Side-chain replacements in a nanobody against a bacterial four helix bundle protein

The starting design was a nanobody (VHH) modelled against the helices of a bacterial four helix bundle protein.

Target sequence: MKNELSDRLLKLAVEIIIYLRTIKNSEESKIIKYQLIKSATSSGANYEEAQGAPSKTDFSNKVRIALKEMRESNYWLKVIKEAKIDNQPILEKLLNESEELKRILGKIASKTRKGS

Starting nanobody: QWQLVESGGGLVQAGGSLRLSCTASGFTFSKLFMGWYRQTAGNEREWVAVINSSGRSVFADSVEGRFTISRDNAKNTVYLQMNSLKPEDTAVYYCAALEVIDETYTYELYWGQGTPVTVSS

A model of the two together, with the target as the first chain:
């Protein structure tokens, strides 16, 4: 069964990995690259695991982790922009997608909190 | 020692189809993200398709709707089915594996040798 959110999370993680390969390595950018790749892949992985969760509590916990990781991904993309490490047009696309995915995950997390 | 071995490339006319295969060894294949990248002369490699460890797939905009990707964990193999091929799809196609270690989220990206695909007009 197709899951639009899972597809978008995976696509964002892939696009971030490819984008980061175009950025010159430095002491600062290496740190940002590592953290951003970690958080972007983890966000998608946790949401994927949520789809197979054995309980509402486990689902809710996995979604909250996915949300936390997307917030972190969005943060590191902002750092790239604000620290002027890069200004390619693709950066704005990634910022917009991460912001939207953050909002979607936030809505899901909010809804599952009601059943506690 | 790890290996990624591509096969299935060749010459095909526009509108035709090809199926690429990539067999991985030296990995825990079921935990890998697998993907296909391509490179035209004088350009950087661009991603084409990725399939994660649970079988979910995503595609670059230029191939979405025409290409599909699948995996067979029992054979440690990923496939790229390329349909409705265009001359613009002419490239060397590389298999890629991404290994993500859960505890540290460390990752490594591994490349195959590539298999050339030519789409004639």
């Amino acid at each position: 069964m197709k899951n639009e959110l899972s597809d978008r999370l995976l696509k964002l993680a892939v696009e971030i990995i490819i984008y980061l390969r175009t950025i010159k390595n430095s002491e600062e950018s290496k740190i940002i690259k590592y953290q951003l790749i970690k958080s972007a892949t983890s966000s998608g992985a946790n949401y994927e695991e949520a789809q197979g969760a054995p309980s509402k509590t486990d689902f809710s916990n996995k979604v909250r982790i996915a949300l936390k990781e997307m917030r972190e991904s969005n943060y590191w993309l902002k750092v790239i922009k604000e620290a002027k490490i890069d200004n390619q047009p693709i950066l704005e696309k990634l910022l917009n997608e991460s912001e939207e995915l953050k909002r979607i995950l936030g809505k899901i997390a909010s809804k599952t909190r009601k059943g506690s | 020692q790890w290996q990624l071995v591509e096969s299935g490339g060749g010459l095909v006319q526009a509108g035709g189809s090809l199926r690429l295969s990539c067999t991985a060894s030296g990995f825990t294949f079921s935990k890998l993200f697998m993907g296909w990248y391509r490179q035209t002369a004088g350009n950087e490699r661009e991603w084409v398709a990725v399939i994660n460890s649970s079988g979910r797939s995503v595609f670059a905009d230029s191939v979405e709707g025409r290409f599909t990707i699948s995996r067979d964990n029992a054979k440690n193999t990923v496939y790229l089915q390329m349909n409705s091929l265009k001359p613009e799809d002419t490239a060397v196609y590389y298999c890629a594996a991404l290994e993500v270690i859960d505890e540290t989220y460390t990752y490594e990206l591994y490349w195959g040798q590539g298999t050339p695909v030519t789409v004639s007009s």

Residues are numbered sequentially along each chain, not by an antibody scheme. All structures and outcomes here were predicted by computation, and none was checked by experiment.

In CDR2, Asn52 and Ser54 hydrogen-bonded to target Glu48, and Arg56 formed salt bridges with target Asp7 and Glu48. Binder Phe33, Tyr37, Trp47, Val50 and Val58 covered a hydrophobic stripe made of target Leu10, Val14 and Ile18, while framework Asp61 paired with target Lys11. CDR3 reached target Arg21 and the helix bearing Tyr34, Ile37 and Lys38. Each step below was made on, and compared with, the best design so far, called the template.

1. N52Q/L109V was expected to be a much weaker binder than the starting design. Binder Asn52 had rested on target Leu10 and hydrogen-bonded to Glu48, while Leu109 in CDR3 had lain against target Arg21. A longer amide and a shorter hydrophobe may have fitted these sites poorly, but the variant could not be placed reliably, so its contacts were unknown.

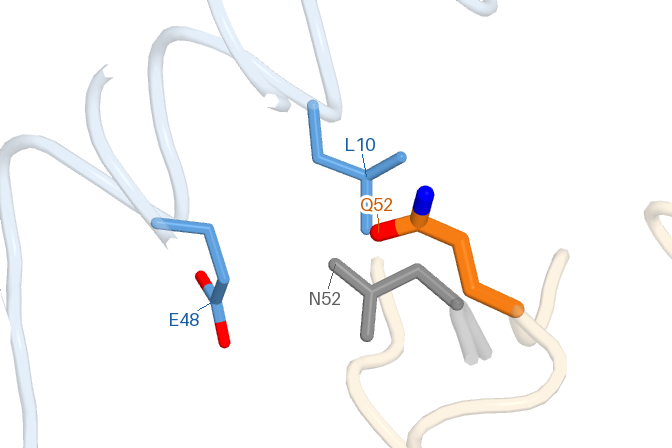
N52Q beside target Leu10 and Glu48, with the old side chain in gray, the new one in orange and target residues in blue. Dashes in these pictures mark polar contacts in a single prediction; only those that persist from model to model count as bonds in the text.

2. S54L/R56K gave a predicted stronger binder and became the template. In CDR2, Leu54 exchanged the serine's hydrogen bond for packing against target Ala45 and Glu48. Binder Lys56 kept the salt bridge to target Asp7 but not the one to Glu48. CDR3 also shifted: Leu98 met target Ile17, and Asp102 replaced the Thr104 backbone as hydrogen-bond partner of target Tyr34. Added nonpolar contact may have outweighed the lost polar bonds, though neither replacement was tried alone.

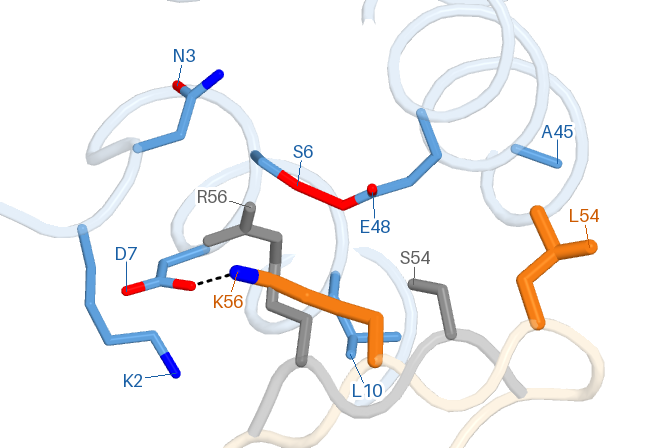
S54L and R56K with target residues including Ser6, Asp7, Leu10, Ala45 and Glu48.

3. With L98V/Y105V/Y107L, a far weaker binder was expected. In the template's CDR3, Leu98 had touched target Ile17, Tyr105 had leaned on target Tyr34, and Tyr107 had spanned target Lys33, Tyr34 and Ile37. All three side chains became smaller, perhaps leaving the loop too little surface to hold on with, and no dependable binding mode emerged.

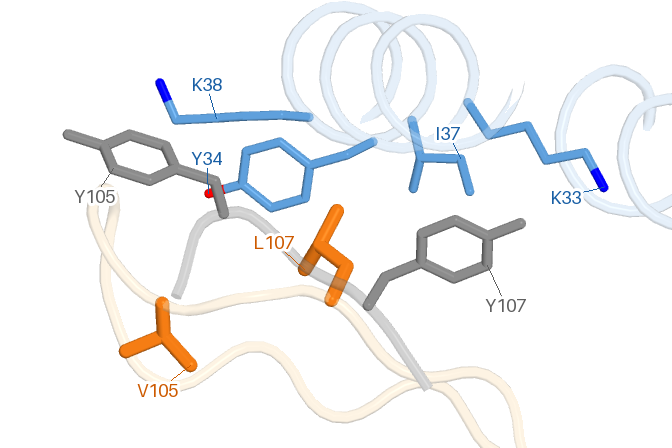
Y105V and Y107L near target Lys33, Tyr34, Ile37 and Lys38.

4. F33Y/V50Q was predicted to bind much more weakly. Phe33 in CDR1 had contacted target Leu10 and Thr41, and Val50 in CDR2 had sat on target Val14. The variant's position was uncertain, but both replacements brought polar groups toward the hydrophobic stripe, where burying them would probably be costly.

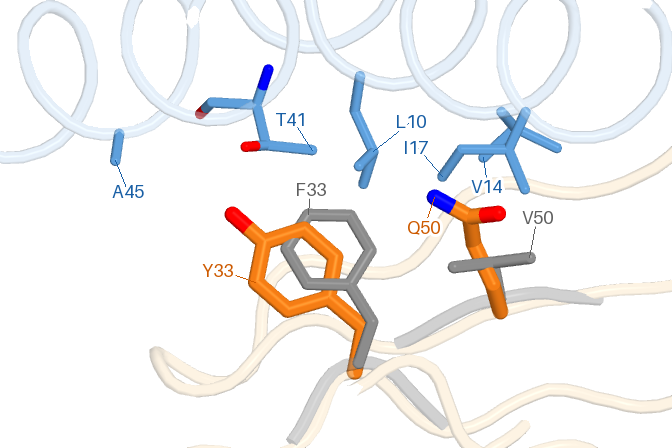
F33Y and V50Q, overlaid on the template's pose, with target Leu10, Val14, Ile17 and Thr41.

5. V50F/L54G/Y105P yielded a design expected to be a far weaker binder, with no well-defined complex. Phenylalanine added bulk where valine had met target Val14, glycine removed the side chain covering target Ala45 and Glu48, and proline constrained the CDR3 backbone near target Tyr34. Any of these could have been responsible.

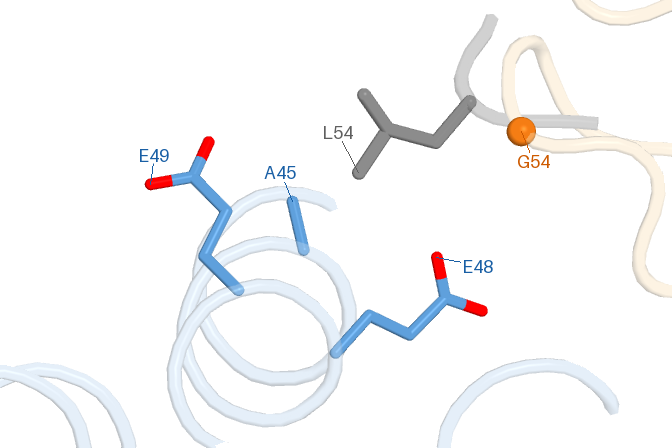
L54G opposite target Ala45, Glu48 and Glu49.

6. E99D/I101N/Y105E was expected to be a much stronger binder, and all three CDR3 replacements were carried forward. Binder position 99 had no persistent target contact before or after, and position 101 still only grazed target Tyr34. Binder Glu105 lay against that ring, as the tyrosine had. The new contact was elsewhere, between binder Leu98 and target Ile37. The more polar loop may have settled differently, but the contacts did not explain so large a gain.

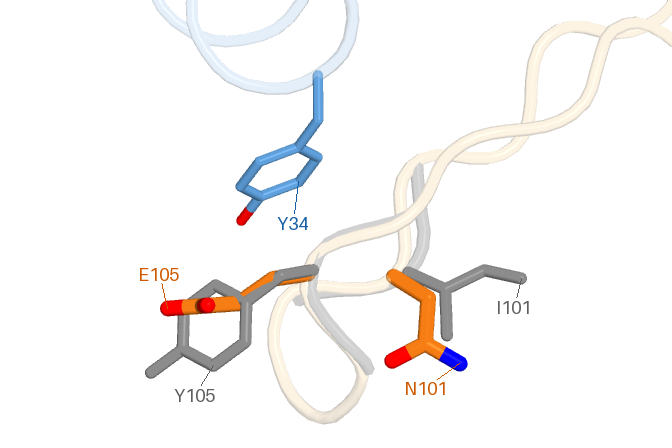
I101N and Y105E around target Tyr34.

7. For E105D/Y107R, the prediction was a much weaker binder. Aspartate shortened the side chain that had reached target Tyr34. Arginine replaced the ring lying across target Lys33, Tyr34 and Ile37 with a positive charge, which that lysine might repel. The modelled arrangement was too uncertain to confirm either idea.

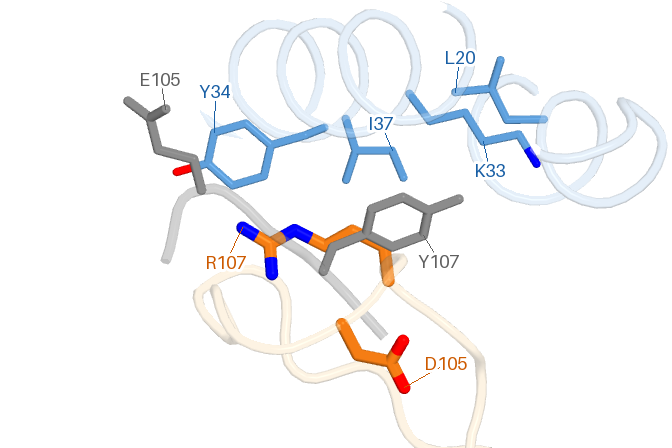
E105D and Y107R with target Leu20, Lys33, Tyr34 and Ile37.

8. T106N/L109I also came out as a far weaker predicted binder. Locally little changed: binder Asn106 brushed target Lys30 as well as Tyr34, and Ile109 stayed on target Arg21. Elsewhere, binder Leu54, Leu98 and Tyr107 lost their packing against target Ala45, Ile37 and Tyr34, respectively, although binder Asn52 regained its hydrogen bond to target Glu48. These scattered changes suggested that the nanobody had shifted on the helices.

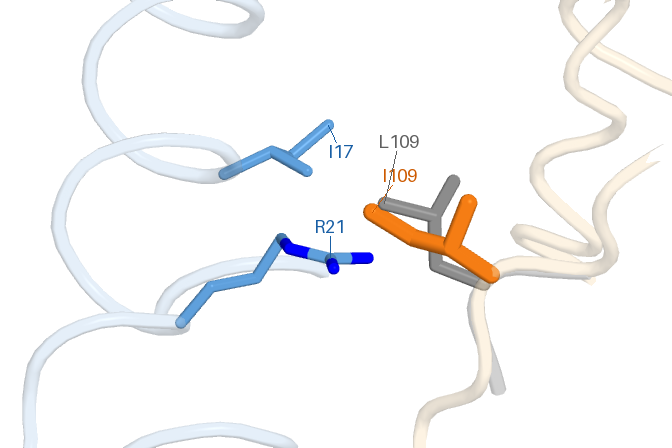
L109I next to target Ile17 and Arg21.

9. L98Q/Y107F was expected to weaken binding greatly. Binder Gln98 kept the leucine's contact with target Ile17 but lost Ile37. Binder Phe107 lay against both of those isoleucines and no longer against target Lys33 or Tyr34. An amide probably suited this nonpolar patch poorly, and the tyrosine hydroxyl may have helped orient the ring.

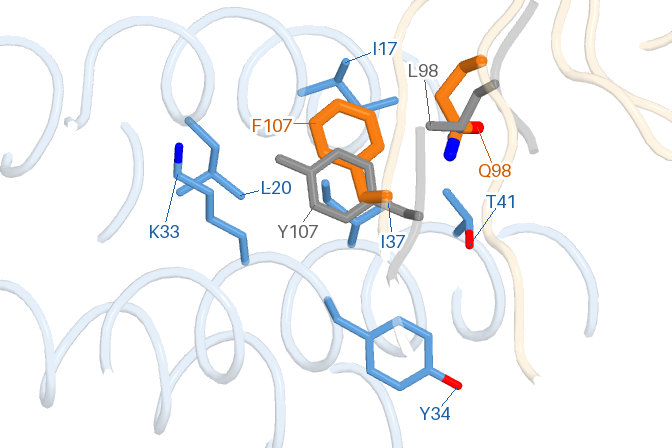
L98Q and Y107F among target Ile17, Lys33, Tyr34 and Ile37.

10. F33L/V50F/N101D made for a weaker predicted binder. Binder Phe33 had covered target Leu10, Val14, Ile17 and Thr41, whereas leucine only skimmed Leu10 and Ile17. Binder Phe50 remained on target Val14, and Asp101 remained at the fringe of target Tyr34. Binder Tyr37, Val58 and Leu98 lost contact with target Ile18, Asp7 and Ile37, respectively, possibly because the larger residue at position 50 propped the surfaces apart.

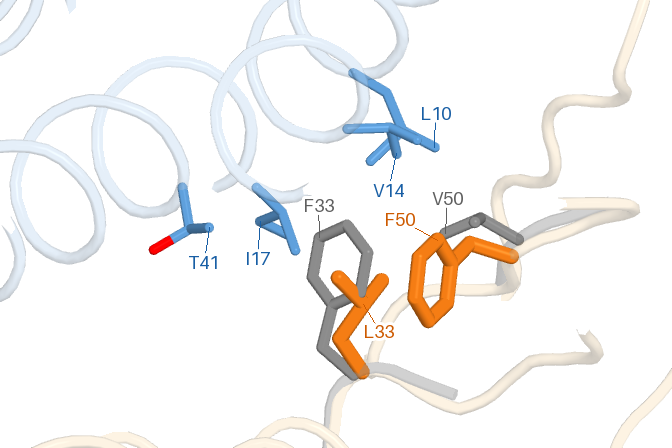
F33L and V50F facing target Leu10, Val14, Ile17 and Thr41.

11. After L54I/Y107L, the design was expected to be a much weaker binder. Binder Ile54 retained target Glu48 but not Ala45, and Leu107 retained target Tyr34 and Ile37 but not Lys33. The salt bridge from binder Asp61 to target Lys11 disappeared, as did the contact of binder Leu98 with target Ile37. Both new residues were hydrophobic, so shape and reach seemed to matter.

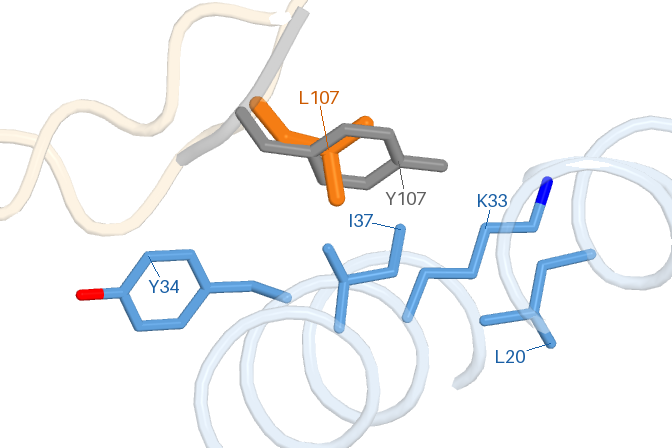
Y107L alongside target Leu20, Lys33, Tyr34 and Ile37.

12. F33L/D102Q was expected to be a stronger binder and was adopted as the template. Binder Leu33 gave up the ring's broad packing and only just reached target Leu10 and Thr41. In CDR3, Asp102 had hydrogen-bonded to target Tyr34 and paired with Lys38, whereas glutamine simply rested against that lysine. The contacts did not account for the gain, although a neutral amide may be cheaper to bury partly than a carboxylate. F33L had also appeared in step 10, so its own effect remained unclear.

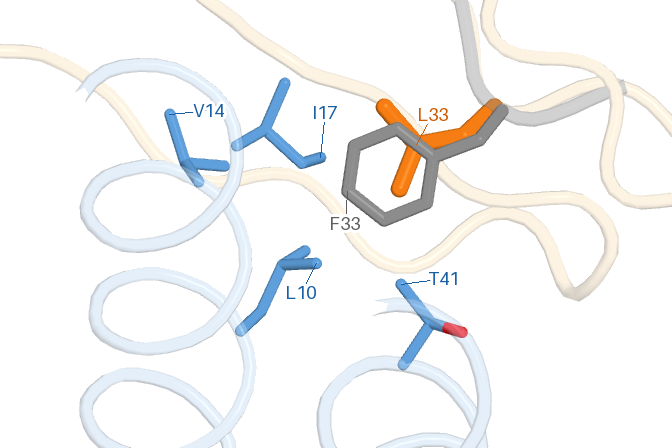
F33L with target Leu10, Val14, Ile17 and Thr41.

13. F59L/L98I lowered the predicted binding strength. Position 59 in CDR2 was marginal to target Lys11 with either residue. Binder Ile98 held target Ile17 but lost Ile37, and binder Lys56 came away from target Leu10. Leucine, which branches farther from the backbone, may have been better shaped to bridge the two target isoleucines.

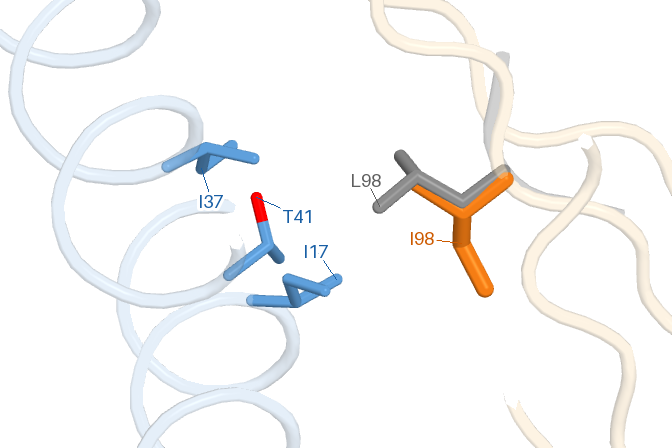
L98I near target Ile17, Ile37 and Thr41.

14. From L54E/T106F, a weaker binder was expected. Binder Glu54 covered target Ala45, Glu48 and Glu49 as leucine had, but brought its negative charge close to Glu49, a likely source of repulsion. Binder Phe106, like the threonine, hardly reached target Tyr34. Framework Tyr37 and Asp61 also lost their respective contacts with target Ile18 and Lys11.

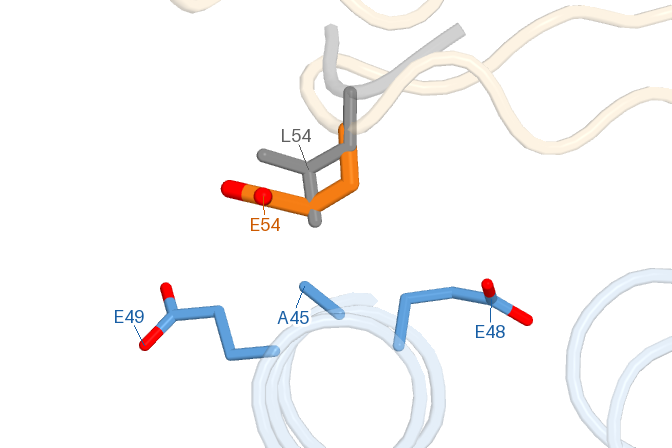
L54E beside target Ala45, Glu48 and Glu49.

15. S57K/V58D was modelled as a weaker binder. Position 57 in CDR2 stayed peripheral. Binder Val58 had nestled against target Asp7, Leu10 and Lys11, whereas aspartate kept Leu10 and formed a salt bridge with Lys11. That lysine lost its contacts with binder Trp47 and Asp61, so the new ion pair appeared to displace existing interactions.

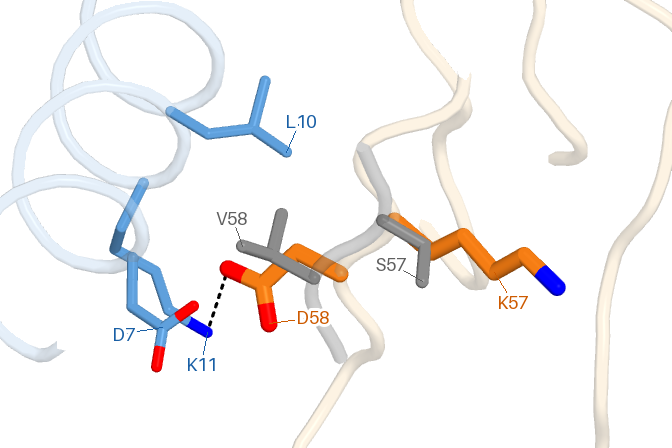
S57K and V58D with target Asp7, Leu10 and Lys11.

16. K56R/E105T/Y107I was expected to be a far weaker binder. Binder Arg56 restored the salt bridge to target Glu48 alongside that to Asp7, and Thr105 still touched target Tyr34. Binder Ile107 kept target Tyr34 and Ile37 but lost Lys33, as leucine had in step 11. The missing aromatic ring was a plausible cause, though it was not isolated.

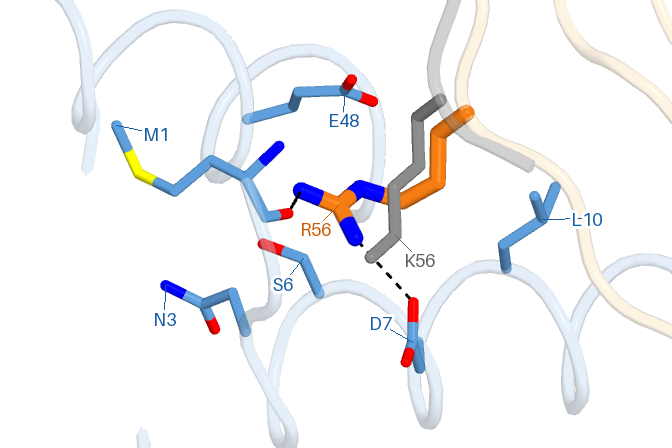
K56R among target Ser6, Asp7, Leu10 and Glu48.

17. V58Q/T106W produced a weaker binder in the prediction. Binder Gln58 gained a hydrogen bond to target Asp7 and stayed on Leu10, but lost the valine's contact with Lys11. Binder Trp106 leaned on target Lys30, whereas threonine had only grazed target Tyr34. As in step 15, a new polar bond may have been a poor exchange for the valine's compact fit.

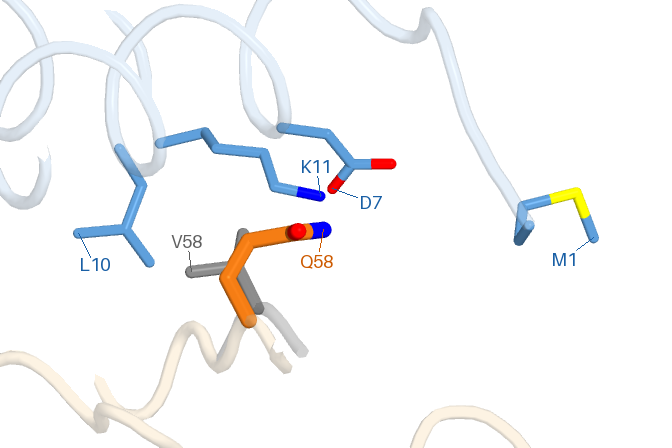
V58Q near target Asp7, Leu10 and Lys11.

18. With L33N/E105L, the expectation was a much weaker binder, and no trustworthy pose was obtained. Binder Leu33 had lightly touched target Leu10 and Thr41, and Glu105 had lain on target Tyr34. Asparagine may have been too polar beside the hydrophobic stripe, or CDR3 may have depended on the glutamate for its shape.

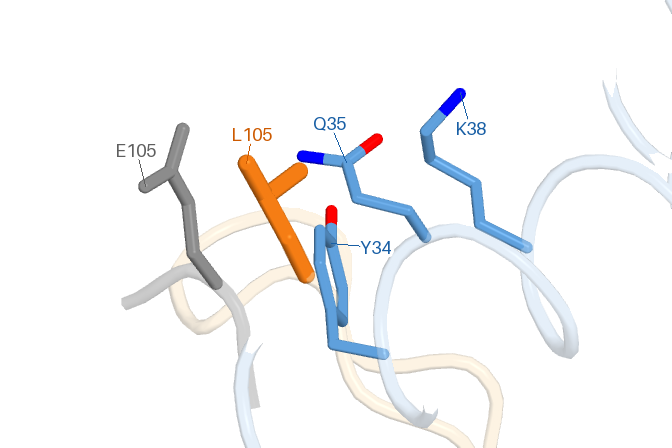
E105L, overlaid on the template's pose, with target Tyr34, Gln35 and Lys38.

The best design of the series was the template from step 12, carrying F33L/S54L/R56K/E99D/I101N/D102Q/Y105E. It was expected to be a much stronger binder than the starting design, and its interface was predicted with confidence.

Final nanobody: QWQLVESGGGLVQAGGSLRLSCTASGFTFSKLLMGWYRQTAGNEREWVAVINSLGKSVFADSVEGRFTISRDNAKNTVYLQMNSLKPEDTAVYYCAALDVNQETETYELYWGQGTPVTVSS

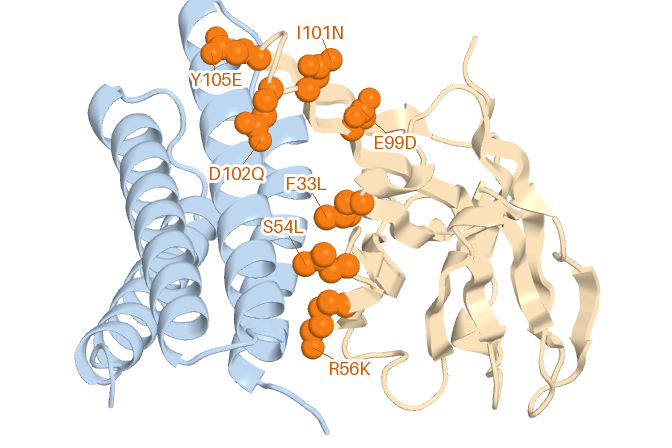
The whole final complex, with the target in pale blue, the binder in pale orange and side chains that differ from the start as orange spheres.

Because replacements always came in groups, the preferences of single positions were inferences. Over the target's stripe of Leu10, Val14 and Ile18, the predictions favored nonpolar cover from binder Tyr37, Trp47 and compact valines at 50 and 58, with leucine or phenylalanine at 33. Around it they favored complementary charges, with binder Lys56 against target Asp7 and binder Asp61 against target Lys11. Binder Glu64 also paired with that lysine, though it sat close to the like charge of target Asp7. At binder position 54, leucine did best, covering target Ala45 and the neighbouring glutamates.

In CDR3, the predictions favored Leu98 bridging target Ile17 and Ile37, Glu105 against target Tyr34, and Tyr107 across target Lys33, Tyr34 and Ile37. Every variant lacking Tyr107 was expected to bind far more weakly. Binder Val100 and Gln102 on target Lys38, and binder Trp111 on target Arg21, completed the interface. The predictions disfavored binders with added polarity at 33, 50, 58 or 98, extra bulk at 50, an acid at 54, or β-branched residues in place of the leucines at 54, 98 and 109. Overall, they favored keeping well-fitted packing along the helices over adding a hydrogen bond or salt bridge at its expense.